# Reading a nanobody interface on a Fictibacillus HPr domain

The target is an HPr domain-containing protein from Fictibacillus, and the sequence used here may be just one domain of it.

Target sequence: MKTYCFLQEKMNSRTISKLVHKANEFEECQIYFEFDNCQMNAKSMLSMSKLSGMAGLCCITAQGQDQQDALEGIREICAGKLV

The site follows a target strand from Thr3 to Leu7 into a loop bearing Gln8, Glu9 and Met11. It also includes strand residues Leu57 and Ile60 and a helical surface presenting Glu72, Arg75, Cys78 and Ala79. That binding site is addressed by a nanobody (VHH).

Starting nanobody: EVQLLESGGGEVQPGGSLRLSCAASGFTFSDYLMSWYRQAPGKQREWVSTISIKGLTVYAESVKGRFTISRDNAKNTLYLQMSSLRAEDTAVYYCAAENTGDRRFVFLDERDFDYWGQGTLVTVKP

The predicted pose of the binder on its target:
């Protein structure tokens, strides 16, 4: 299950940490952020720290159990002020 | 009152070109991310292209290299230049507007768009 989003500016470390913690709530779901040729494991803080240097089109993929709930949780962290 | 009015649709031969326009009023156009969507008969509406408030453009893989999105903030108008048209491009094309504010992520799902046009039909005939 994929969703596309547009990163308008670089993400701060607090938001990245929230995303990693949220992704780890879904033990039977693989979750990735894909940006150009860079794939980041959403459950790895080291992997996800790369988002601090990125902008533009991003694809978020969740595959496994509760994949729709996983994407919704991530979406709420990223867009919580306008949803 | 907010309005988005698409125009420029019509019938075209395969390999042909069309330019769609979306005239906006009732809001500060330059503050809105703008997108094109399309809906083919019997299918769900699909995302085609997006242009940010700063002019960064992105495209669905199915149209990349053939379609060009642009905006003219002085005229409050969004454009879609379509070339190398194919039968699978036949659809009603909609423009949509989203106020992105200061958000870092702006999602391109239909539910995130504040305003929608009524659509313009593009028909690519064999």

Residues are numbered sequentially along each chain, without an antibody numbering scheme. The nanobody's CDR3 loop pairs with the target strand through backbone hydrogen bonds, while CDR2 rests against target Phe6. All structures and outcomes here are computed predictions, untested by experiment.

## Step 1: p.Phe105Ile

The CDR3 edit p.Phe105Ile is predicted to be neutral. Binder Phe105 lies against target Leu7, Met11 and Cys78. Isoleucine keeps these partners and adds Cys5, while binder Leu108 loses its packing against target Tyr4. Either hydrophobic side chain seems acceptable here, and the starting design remains the current lead.

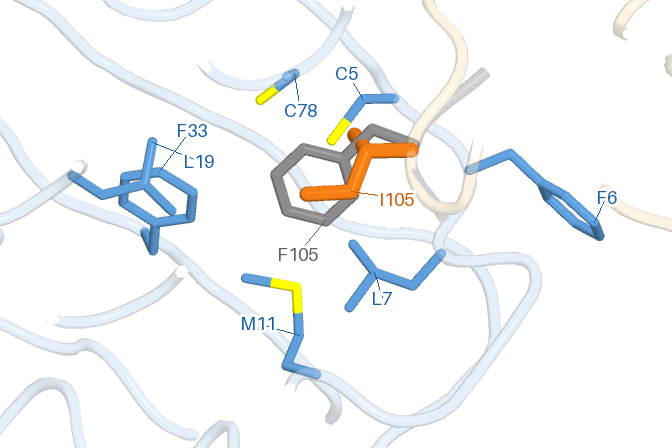
The p.Phe105Ile edit, with the old side chain gray, the new one orange, and target residues including Cys5, Leu7, Met11 and Cys78 blue. Each close-up shows one of several predicted models, with close polar atoms joined by dashes; the discussion ignores those that don't recur across predictions.

## Step 2: p.Val58Leu

In CDR2, p.Val58Leu leaves predicted binding essentially unchanged. Valine and leucine both touch target Phe6 and Leu57, so the extra carbon finds no new partner. The edit is not kept.

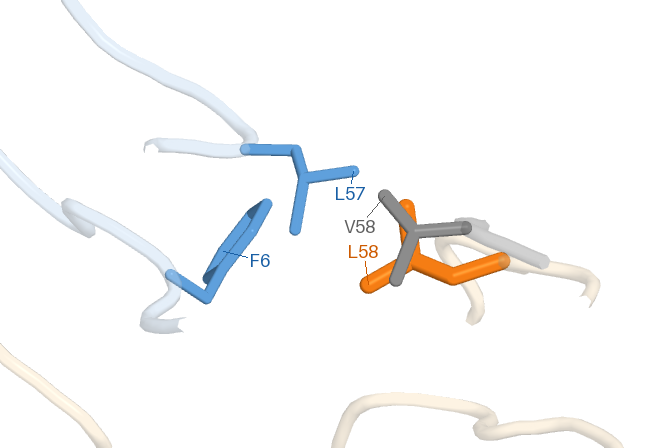
The p.Val58Leu edit beside target Phe6 and Leu57.

## Step 3: p.Ser52Asn

The CDR2 edit p.Ser52Asn is predicted to improve binding greatly. Serine rests only against target Phe6, whereas asparagine also reaches target Gln8 and hydrogen-bonds to it. Its longer amide side chain plausibly spans a gap that serine cannot.

Elsewhere, binder Thr50, Val58 and Arg103 gain contact with target Phe6, Gly56 and Ala79, respectively, while binder Leu56 eases away from Phe6. This variant becomes the current lead.

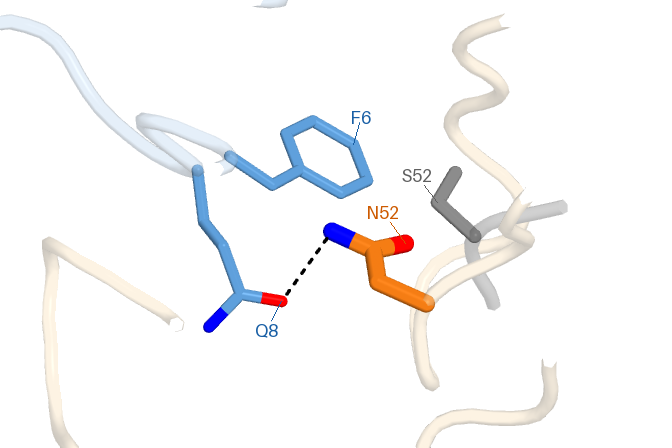
The p.Ser52Asn edit with target Phe6 and Gln8.

## Step 4: p.Leu56Gly

Predicted binding is weaker with p.Leu56Gly, which is set aside. This CDR2 leucine only grazes target Phe6 and Gln8, and glycine still grazes Phe6, so the contacts explain little. Glycine's flexibility may loosen the loop.

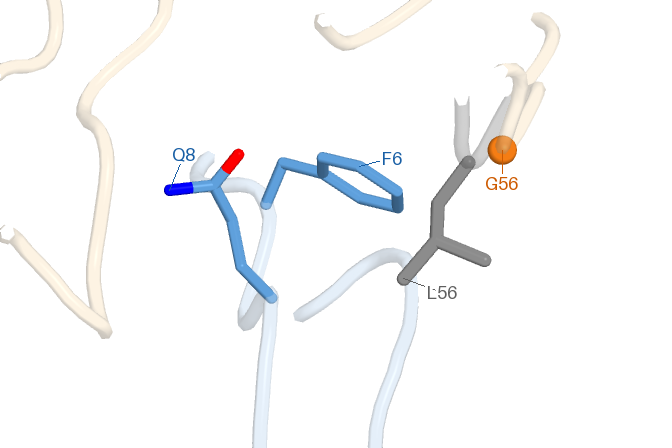
The p.Leu56Gly edit near target Phe6 and Gln8.

## Step 5: p.Phe107Ser

The CDR3 edit p.Phe107Ser is expected to hurt. The phenylalanine ring spans target Thr3, Cys5, Ile60, Arg75 and Cys78, between strands and helix. Serine reaches only Cys78, and binder Asp109 loses both its hydrogen bond to Thr3 and its salt bridge with Arg75. New hydrogen bonds from binder Arg103 and Arg104 to the target backbone apparently cannot compensate, and Phe107 stays.

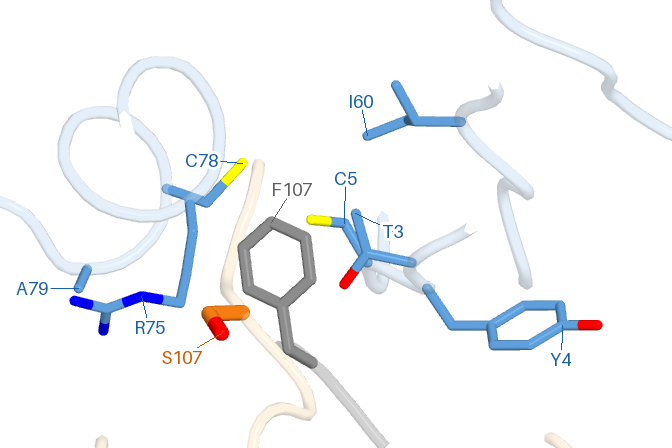
The p.Phe107Ser edit among target residues including Thr3, Cys5, Ile60, Arg75 and Cys78.

## Step 6: p.Leu108Phe

Next along CDR3, p.Leu108Phe is predicted to be deleterious. Both side chains touch target Tyr4, Cys5 and Phe6, but phenylalanine loses the backbone hydrogen bond to Tyr4. The bond between binder Asn52 and target Gln8 also goes, and packing around Phe6 is rearranged. The larger ring probably pushes the chains out of alignment. The current lead keeps leucine.

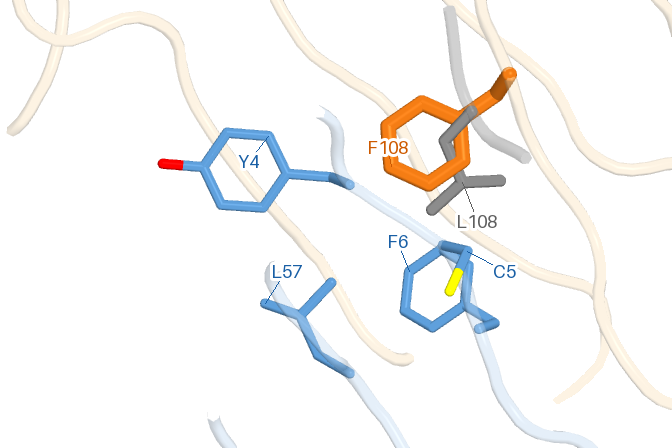
The p.Leu108Phe edit with target Tyr4, Cys5, Phe6 and Leu57.

## Step 7: p.Glu98Gln

Predicted binding is stronger with p.Glu98Gln, which joins the current lead. Neither residue at this CDR3 position makes a lasting contact with the target, so contacts do not explain the gain. Removing a negative charge might alter the loop's conformation or its longer-range electrostatics.

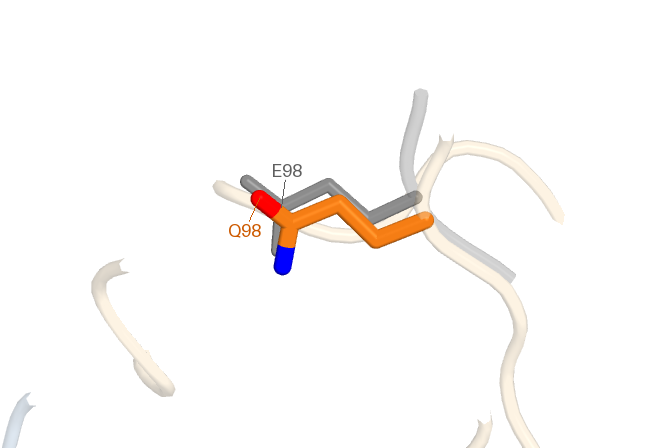
The p.Glu98Gln edit, with no target residue close enough to be drawn.

## Step 8: p.Asp112Arg

Reversing a CDR3 charge with p.Asp112Arg is predicted to impair binding severely. Aspartate forms a salt bridge with target Arg75. Arginine pairs with target Glu72 instead, but brings its positive charge close to Arg75. Turning that attraction into repulsion likely outweighs the new bridge, and the edit is dropped.

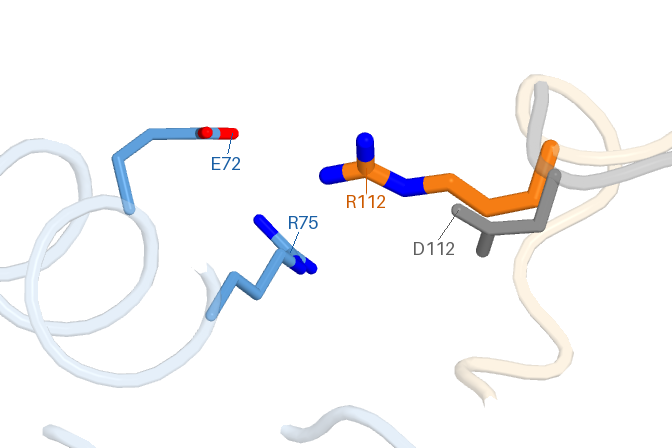
The p.Asp112Arg edit beside target Glu72 and Arg75.

## Step 9: p.Phe105Ile

Made again, now alongside binder Asn52 and Gln98, p.Phe105Ile is predicted to be beneficial and is carried forward. In this background phenylalanine touches target Cys5, Leu7, Met11, Phe33 and Cys78, and isoleucine keeps all but Phe33.

The smaller side chain may fit more comfortably, although the contacts do not show why the result differs from step 1. An edit's predicted value can depend on the rest of the design.

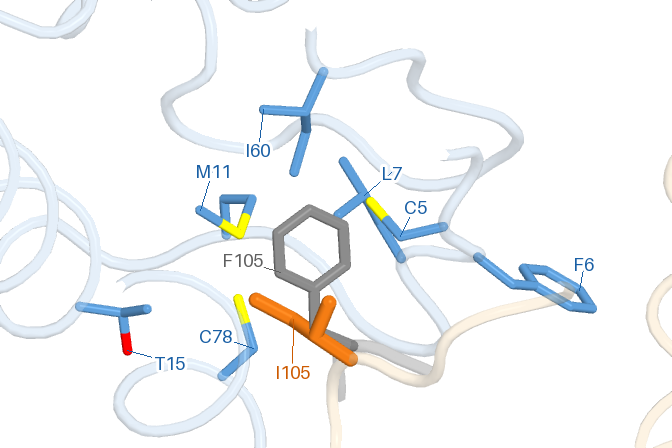
The p.Phe105Ile edit among target residues including Cys5, Leu7, Met11 and Cys78.

## Step 10: p.Val58Phe

The edit p.Val58Phe is expected to hurt considerably. Binder Val58 sits against target Phe6, Gly56 and Leu57. Phenylalanine retains only Phe6, and binder Asn52 stops packing against that ring. Since leucine was tolerated earlier, the trouble is probably the bulk and rigidity of an aromatic group. Valine stays.

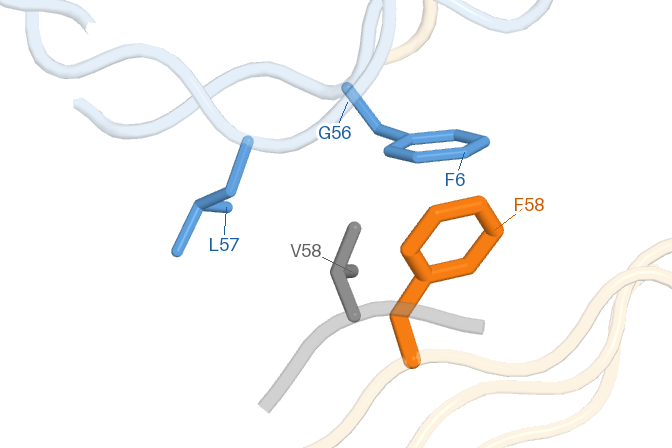
The p.Val58Phe edit with target Phe6, Gly56 and Leu57.

## Step 11: p.Val106Tyr

With p.Val106Tyr in CDR3, predicted binding is much weaker. Valine pairs its backbone with that of target Phe6 and leans on Gln8. Tyrosine keeps both interactions, adding packing against Phe6 and a hydrogen bond to Gln8.

However, binder Asn52 loses its own bond to Gln8, and binder Thr50 and Val58 lose contact with target Phe6 and Gly56, respectively. Tyrosine seems to make its gains at the expense of CDR2, and it is not kept.

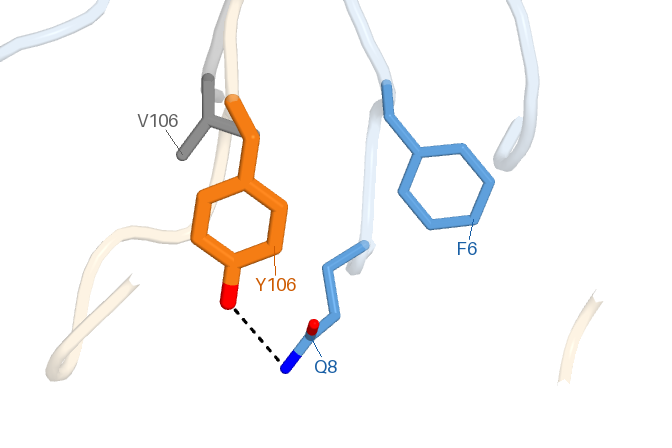
The p.Val106Tyr edit next to target Phe6 and Gln8.

## Step 12: p.Leu108Asn

The edit p.Leu108Asn is predicted to be strongly deleterious and is discarded. Leucine lies against target Phe6 and makes the backbone hydrogen bond to Tyr4, whereas asparagine merely brushes target Tyr4 and Leu57. Both replacements tried here lose that bond, suggesting that leucine's fit holds the backbone in place.

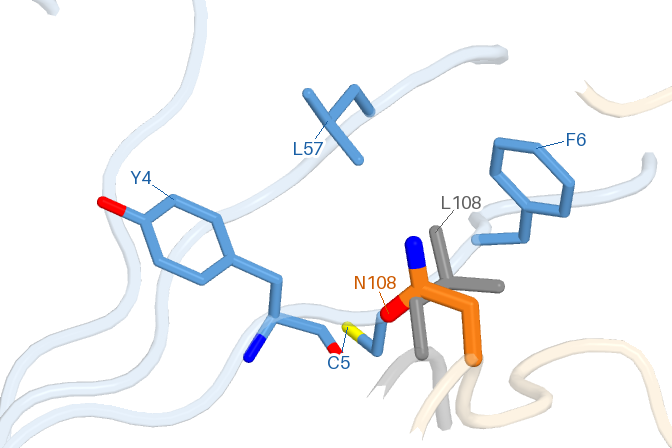
The p.Leu108Asn edit with target Tyr4, Cys5, Phe6 and Leu57.

## Step 13: p.Phe107Gln

Predicted binding is far weaker after p.Phe107Gln. Glutamine still touches target Arg75 but gives up the ring's contacts with Thr3, Cys5, Ile60 and Cys78. A polar amide is presumably a poor match for this largely nonpolar surface. The current lead is unchanged.

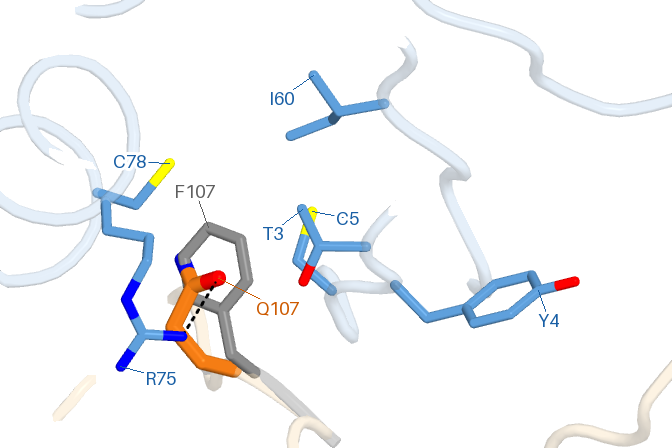
The p.Phe107Gln edit with target Thr3, Tyr4, Cys5, Ile60, Arg75 and Cys78.

## Step 14: p.Arg111Ser

The CDR3 edit p.Arg111Ser is expected neither to help nor to hurt. Arginine forms a salt bridge with target Glu72 but also lies against the like-charged target Arg75, while serine has no persistent contact. Attraction and repulsion may roughly cancel, making their joint loss cheap. The current lead retains Arg111.

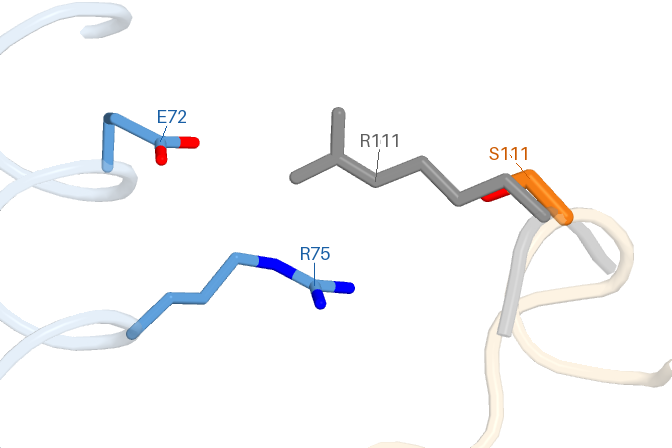
The p.Arg111Ser edit near target Glu72 and Arg75.

## Step 15: p.Asn52Arg

Back in CDR2, p.Asn52Arg is predicted to impair binding sharply. Like asparagine, arginine touches target Phe6 and hydrogen-bonds to Gln8, so its own contacts do not explain the drop.

Elsewhere, binder Val58 leaves target Gly56 and binder Ile105 leaves target Met11, while binder Trp47 and Leu108 settle against target Tyr4. The long, charged side chain may shift how the nanobody sits. Asparagine stays.

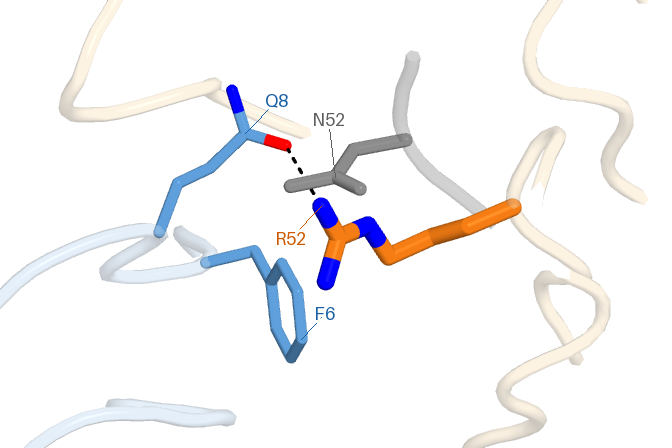
The p.Asn52Arg edit beside target Phe6 and Gln8.

## Step 16: p.Phe107Met

The edit p.Phe107Met is expected to hurt substantially and is not adopted. Methionine preserves the contacts with target Cys5, Arg75 and Cys78 but misses Thr3 and Ile60. Taken with serine and glutamine, it suggests that this position needs the ring's breadth as well as its hydrophobicity.

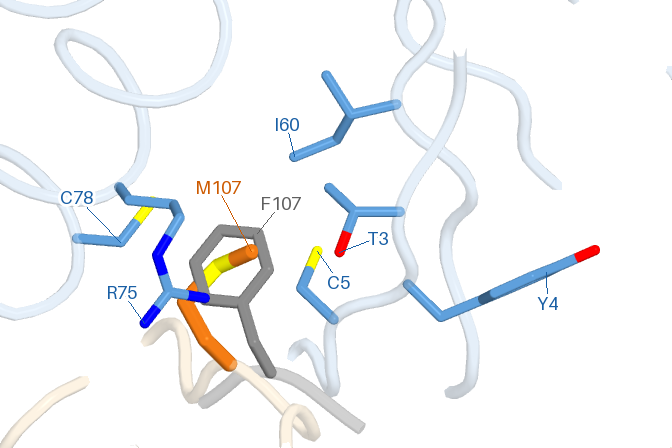
The p.Phe107Met edit with target Thr3, Tyr4, Cys5, Ile60, Arg75 and Cys78.

## What the target wants from a binder

The best design overall carries p.Ser52Asn, p.Glu98Gln and p.Phe105Ile, and its predicted binding is far stronger than that of the start.

Final nanobody: EVQLLESGGGEVQPGGSLRLSCAASGFTFSDYLMSWYRQAPGKQREWVSTINIKGLTVYAESVKGRFTISRDNAKNTLYLQMSSLRAEDTAVYYCAAQNTGDRRIVFLDERDFDYWGQGTLVTVKP

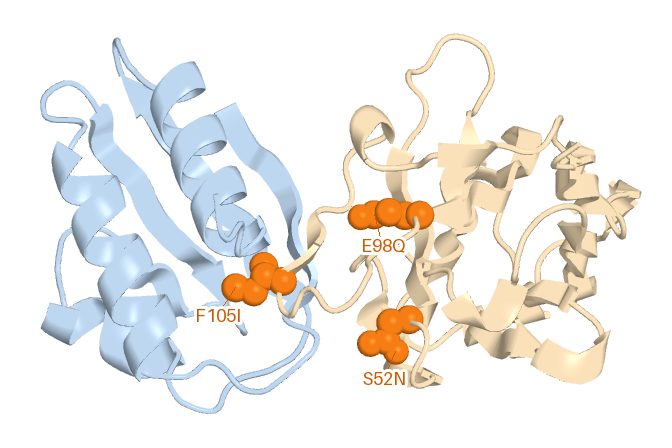
The whole final complex, with the target pale blue, the binder pale orange, and side chains that differ from the start as orange spheres.

The predictions favor a CDR3 whose backbone at Arg104, Val106 and Leu108 pairs with target Gln8, Phe6 and Tyr4, respectively. Along this stretch they prefer hydrophobic isoleucine at 105, compact valine at 106, a broad phenylalanine ring at 107 and leucine at 108. Binder Asp109 and Asp112 supply negative charge opposite target Arg75. Binder Arg111 appears dispensable, and neutral glutamine is preferred to glutamate at 98.

In CDR2, they favor a short amide at 52 to hydrogen-bond with target Gln8, and an aliphatic residue at 58 against target Phe6 and Leu57.

They argue against the aromatic residues tried at binder positions 58, 106 and 108, arginine at 52 or 112, glycine at 56, asparagine at 108, and loss of the ring at 107.